Designing a minibinder against a sigma factor domain

How can a small helical protein cover a patch of aliphatic and aromatic side chains while also suiting the charges around its rim? That is the problem posed by a helical site on this target, an RNA polymerase sigma factor 70 region 4 type 2 domain-containing protein from an unclassified Microbacterium. Every structure here is predicted, and every verdict on binding is computed from those models rather than measured.

Target sequence: MSRARESEAPDAVKIITDNSADLLAYFERRADDGEAADLLSETMFTAWRRSDAMPTEHTEARMWLFGIARLTLANAQRSSLRRWRLADRLRGHLLAHPSTHDDAEAIDVRDAVRRLPAEHRDLIGLVHWEGFSLVEAAQIIGIPASTARGRYQAARHRLVSVLSQHESPAPSRGAS

Starting binder, 63 residues: SRRRRKRILRAVFVSFFLRVLSEEIEEEAKEVGDEEREEVYEEGREKFDESMEKFDEVIERVR

Modelled complex:
Amino acid sequence: MSRARESEAPDAVKIITDNSADLLAYFERRADDGEAADLLSETMFTAWRRSDAMPTEHTEARMWLFGIARLTLANAQRSSLRRWRLADRLRGHLLAHPSTHDDAEAIDVRDAVRRLPAEHRDLIGLVHWEGFSLVEAAQIIGIPASTARGRYQAARHRLVSVLSQHESPAPSRGAS
Amino acid sequence: SRRRRKRILRAVFVSFFLRVLSEEIEEEAKEVGDEEREEVYEEGREKFDESMEKFDEVIERVR
């Protein structure tokens, strides 16, 4: 018989490992492949060290884990964004800019999503990729459910509007 | 991509279990006497083996 198993406390290691594949997918959708493994490792270890704060109910624990993942990603993106901003300044200083009509060709779903405010982008992903309800996604992000509903509807309308303008690509129309 | 994701998960799990168990073993070893330390380390090895068995189950469910 296994001893030292705390009979009343949920096994934090089991909960963390049970959600690890979904956490990896979360990072793979939002970071480069090499970074996703590191982000997952950091998230799992952070969750383990903070496991006294892990909710006992499994759905709440899963939401709590994705909250840690979101913060881990934000911290990494802050460092990367600082480097990208410096690199962009150096590149802009040394290189010519693209032509003025890039915006007409650059619109695609990925660009539209990237142009959403970060909190709108988070909501769209948590609901459609990770499968959280809108209320659950709001809790992960730390905003009221009513705010999440408004932001979600605005983000959806913005994406539909952009995609409707490009419902039929017309490269030959513009290039001929 | 599924095979790659399973490989990544395996590497992350091994690293995670080693870090967790290493910290738990060291904390327990500090709290017991010299004659009990070997039991703490042996229990840690058993926990690692159990964790790796459960890890295989999680990996098999990866799509």

The binder's first helix lies along the site. Each mutant is made from the best design so far, the incumbent, and compared with it, and its replacements are kept only if it takes over. Target residues are always labelled as such, and all others belong to the binder.

In the first helix, S15 grazes target S41, and F16 rests against target I16, M44, F45 and W48. Would S15H with F16V hurt binding?

Result: Yes, the pair is predicted to hurt. The mutant has no reliable placement on the target. Valine may be too short to fill phenylalanine's space, though the histidine could also contribute.

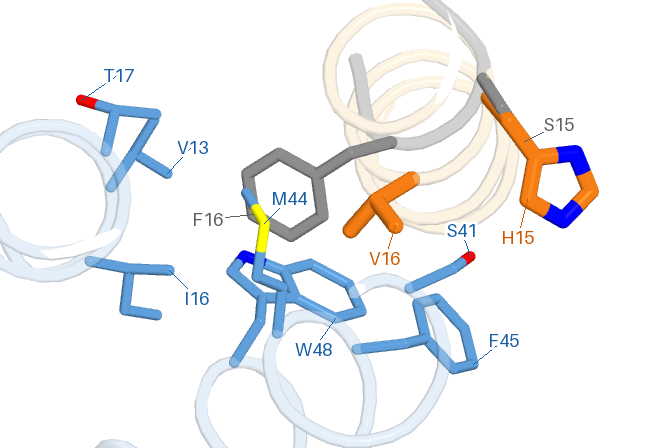
F16V and S15H overlaid on the incumbent's pose near target S41, M44, F45 and W48, with old side chains gray, new ones orange and target residues blue. Each close-up shows one of several predicted models, with close polar atoms joined by dashes; the description keeps to bonds found in a majority of the models.

F55, in the second helix, makes no consistent contact with the target. How does F55A compare with the incumbent?

Result: It far outperforms the incumbent in predicted affinity, and F55A is carried forward. A55 just brushes target T17, while R5 loses its hydrogen bond to the backbone of target A21 and E23 leaves target F45. These contacts do not explain the gain; perhaps removing a bulky ring lets the helices settle better.

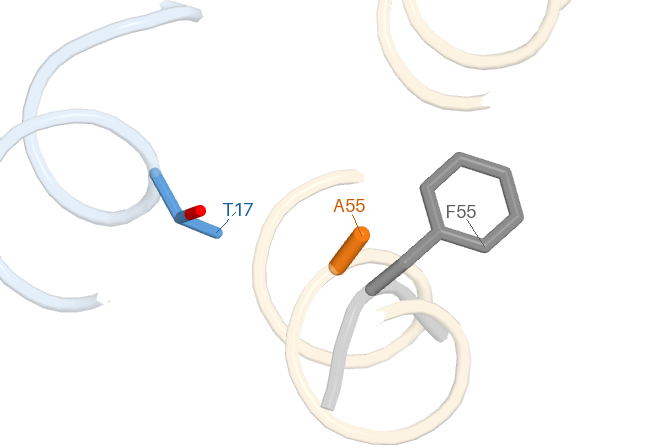
F55A beside target T17.

V12, in the first helix, nestles against target A37, L40 and S41, and A55 brushes target T17. Is V12H with A55L positive, negative or null for affinity?

Result: Strongly negative, the prediction says. No dependable bound arrangement emerges. A larger, polar histidine probably fits poorly in valine's place, but renewed bulk at position 55 may also matter.

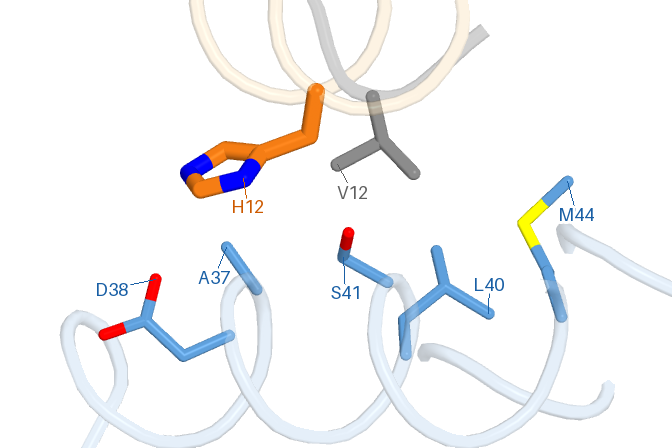
V12H among target A37, L40, S41 and M44.

Would F16N, replacing the ring that lies against target I16, M44, F45 and W48, weaken the binder's hold?

Result: Yes, it is predicted to weaken it greatly. The binder can no longer be placed with confidence. A small polar amide is probably a poor cover for this hydrophobic cluster.

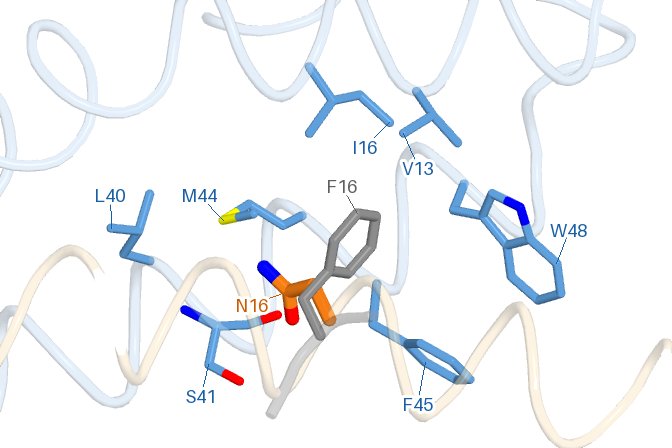
F16N overlaid on the incumbent's pose near target I16, M44, F45 and W48.

F13, in the first helix, lies across target T17, S20 and M44. How does F13L measure up to the incumbent?

Result: It falls far short in predicted affinity. The model finds no convincing complex, which suggests that leucine, in this background, cannot stand in for the broad, flat ring.

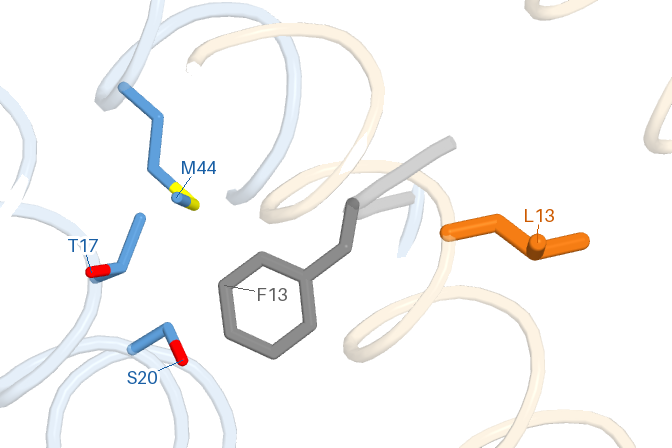
F13L beside target T17, S20 and M44.

Along the first helix, F16 meets target I16, M44, F45 and W48, while K54 in the second has no regular partner on the target. How would you rate F16V with K54E: positive, negative or null?

Result: Negative, by a wide computed margin. The bound position is uncertain. Both mutants carrying F16V lose ground, pointing to the missing ring, although the charge reversal is not tested separately.

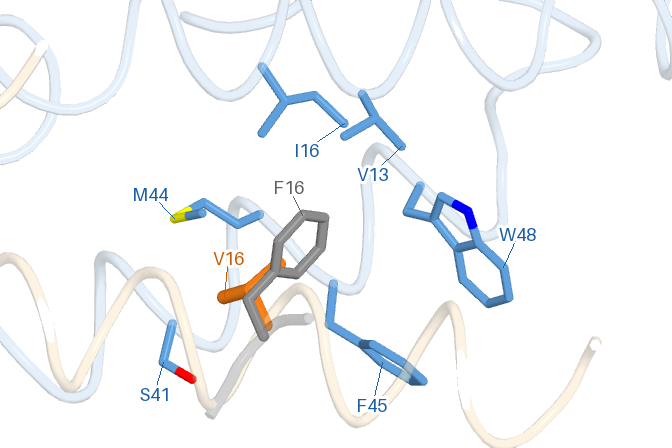
F16V overlaid on the incumbent's pose near target I16, M44, F45 and W48.

F16 and V20, a helical turn apart, both touch target W48. Would F16I with V20I hurt how the binder sticks?

Result: Yes, it is expected to hurt badly. No trustworthy placement remains. Isoleucine keeps both positions hydrophobic, so shape is the likely problem, at either position or both.

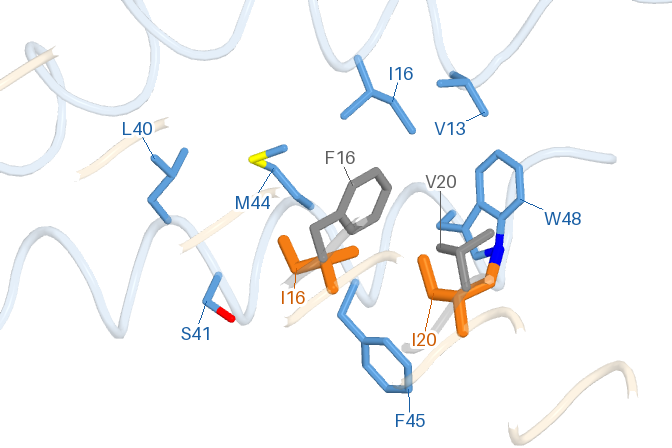
F16I and V20I near target I16, M44, F45 and W48.

In the first helix, L9 covers target S20, A21 and L24, and R19 leans on target F45. Where does L9Y with R19D stand against the incumbent?

Result: It stands far below in modelled affinity, with no well-defined complex. Tyrosine may crowd leucine's space, and aspartate lacks the long chain that arginine lays against the target's ring. Either could be responsible.

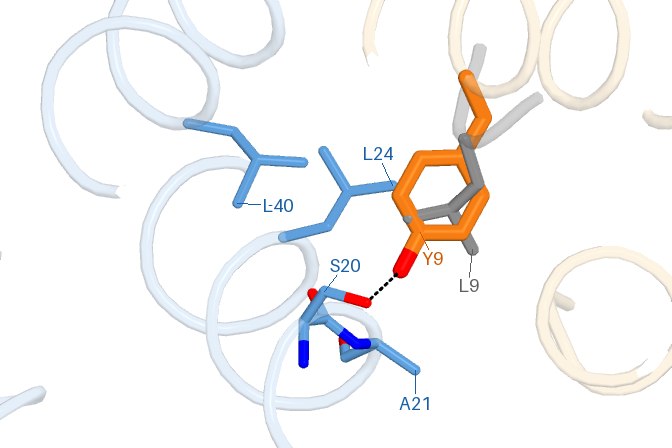
L9Y near target S20, A21, L24 and L40.

F17, in the first helix, presses against target V13. Is F17L positive, negative or null for affinity?

Result: Sharply negative, according to the model. L17 hardly reaches target V13, and R5 stops packing against target E28, although E23 regains target F45. The ring's longer reach probably helps seat the helix.

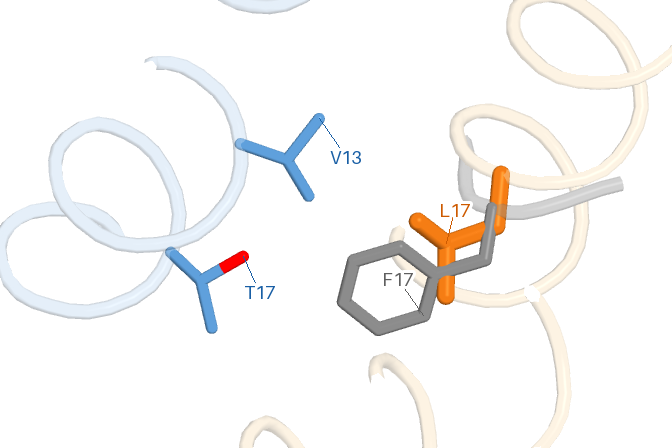
F17L beside target V13 and T17.

Would F13Q, putting an amide where the ring meets target T17, S20 and M44, hurt binding?

Result: Yes, it is predicted to hurt. Q13 stays against target T17 and hydrogen-bonds to target S20, and E23 again reaches target F45. Position 13 loses target M44, however, and the new polar bond apparently does not repay the lost hydrophobic contact.

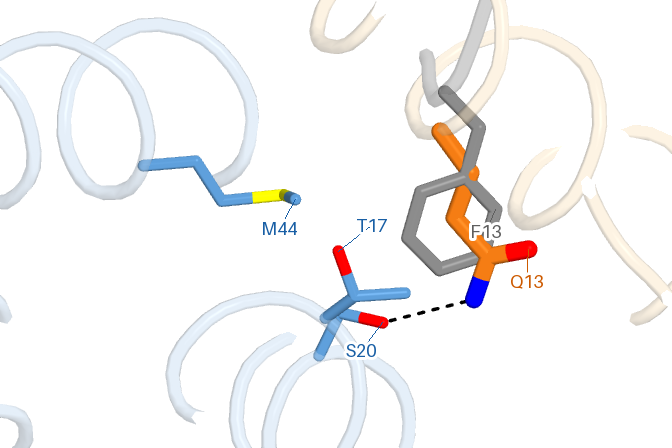
F13Q beside target T17, S20 and M44.

F16Y adds a hydroxyl to the ring sitting among target I16, M44, F45 and W48. How does this mutant compare with the incumbent?

Result: Its predicted affinity falls far short, and its placement is unreliable. The hydroxyl may lack room or a hydrogen-bonding partner, so being aromatic seems insufficient here.

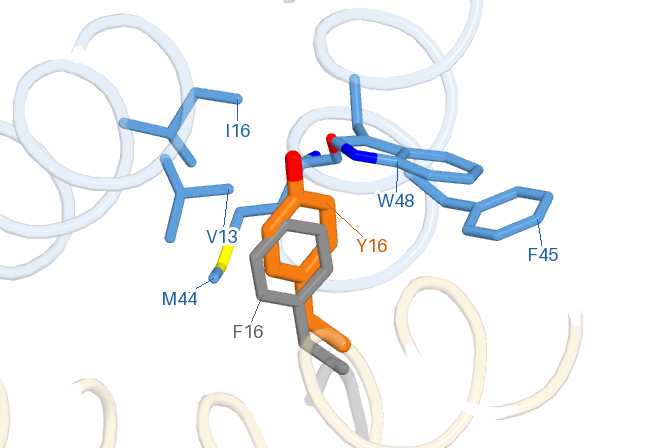
F16Y overlaid on the incumbent's pose near target I16, M44, F45 and W48.

F16 occupies that same cluster, while V62, in a loop at the binder's end, skims target A21. Would you call F16W with V62M positive, negative or null?

Result: Negative, as computed. W16 keeps the old partners, adds target V13 and hydrogen-bonds to the backbone of target M44. M62 settles on target A21, and E23 on target F45. The added contacts do not account for the loss; possibly one of the larger side chains fits with some strain.

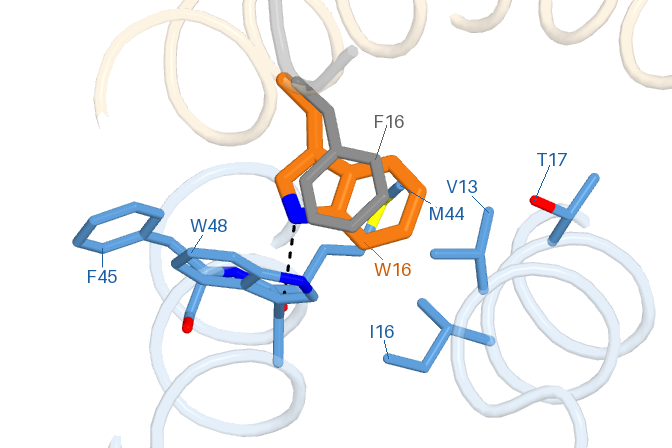
F16W among target V13, I16, M44, F45 and W48.

F13 contacts target T17, S20 and M44, whereas L21, farther along the first helix, has no lasting target contact. Would F13L with L21F hurt binding?

Result: No, it is actually predicted to help, and both replacements join F55A in the incumbent. L13 retains only target T17, F21 lightly touches target V13, and L9 loses target L24. Because F13L alone does so poorly in the same background, L21F appears to make the difference. The contacts do not show how, though the new ring might support the binder's own packing.

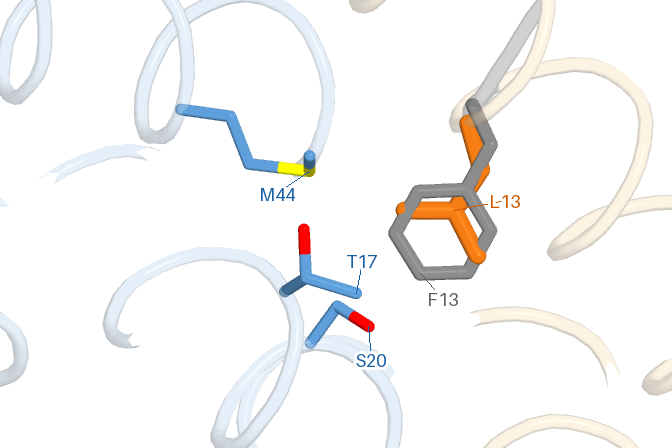
F13L beside target T17, S20 and M44.

V20 rests on target W48, and S51, in the second helix, grazes target V13. How does V20I with S51E fare against the new incumbent?

Result: It falls short in predicted affinity. I20 touches target F45 as well as target W48, and E51 still only grazes target V13. The cost could come from extra bulk at position 20 or from a charge beside a nonpolar surface.

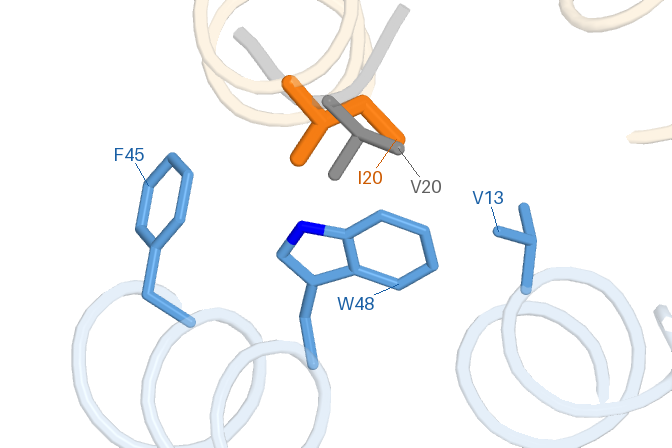
V20I near target V13, F45 and W48.

R5, early in the first helix, lies against target E28 and forms a salt bridge with it, while V20 touches target W48. Is R5N with V20Y positive, negative or null?

Result: Heavily negative in the prediction. N5 makes a hydrogen bond to target E28 in place of the salt bridge, Y20 contacts target V13 and W48, and the binder shifts, with L13 leaving target T17. Lost charge pairing, a wedging tyrosine or both may be the cause.

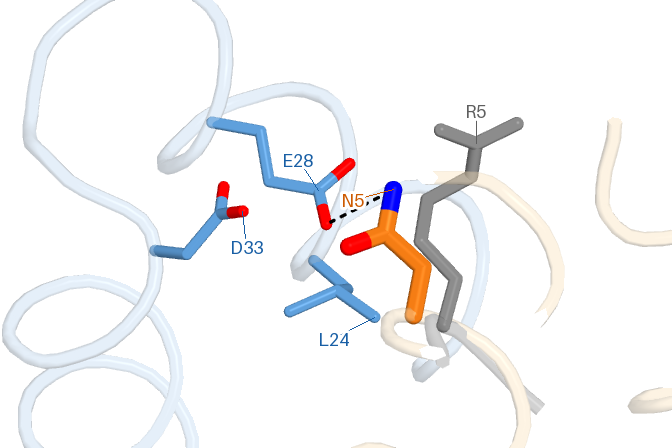
R5N near target L24, E28 and D33.

In the incumbent, E24 of the first helix only brushes target W48, and K54 of the second sits near the like charge of target K14. Would E24Q with K54H hurt binding?

Result: No, the pair is expected to help, and both are kept. Q24 rests against target W48, while H54 lies against target K14 and T17 and hydrogen-bonds to target D18. A neutral amide may suit the target's indole better, and histidine probably eases the repulsion, but neither replacement can be credited alone.

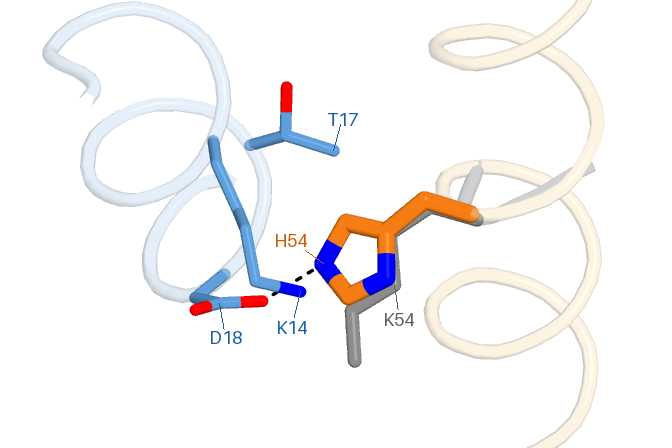
K54H beside target K14, T17 and D18.

This last mutant is the best overall. It carries F13L, L21F, E24Q, K54H and F55A, has a confidently modelled interface, and is predicted to bind far better than the start.

Final sequence: SRRRRKRILRAVLVSFFLRVFSEQIEEEAKEVGDEEREEVYEEGREKFDESMEHADEVIERVR

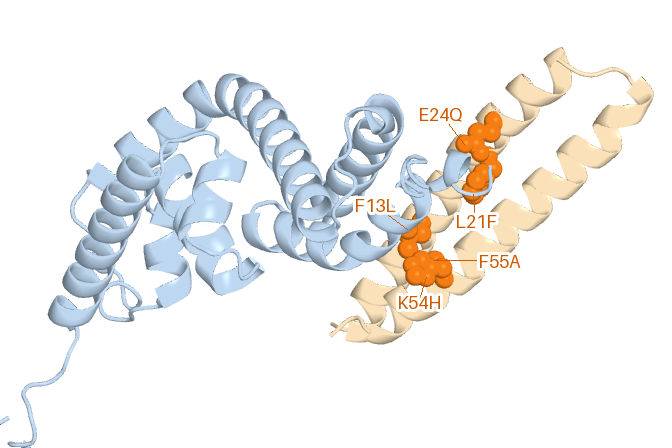
The final complex, with the target pale blue, the binder pale orange and side chains that differ from the start as orange spheres.

For this target, the predictions favor a closely fitted hydrophobic face on the binder's first helix. At its centre is phenylalanine at position 16, against target I16, M44, F45 and W48; every mutant with a smaller, more polar or larger residue there ranks lower. Phenylalanine is also preferred to leucine at 17. I8, L9, V12 and V20 extend the face, and mutants enlarging the last three lose ground, though always alongside another replacement. At 13, leucine is favored only in company with F21.

Around the rim, the favored design pairs R4 with target D33 and R5 with target E28, and lays R19, E23 and Q24 over the patch formed by target F45 and W48. On the second helix, V58 meets target T17, and the models favor a small residue at 55 and, together with Q24, histidine at 54. They advise against disturbing the central ring, crowding the compact hydrophobic positions, or assuming that more contacts make a better design.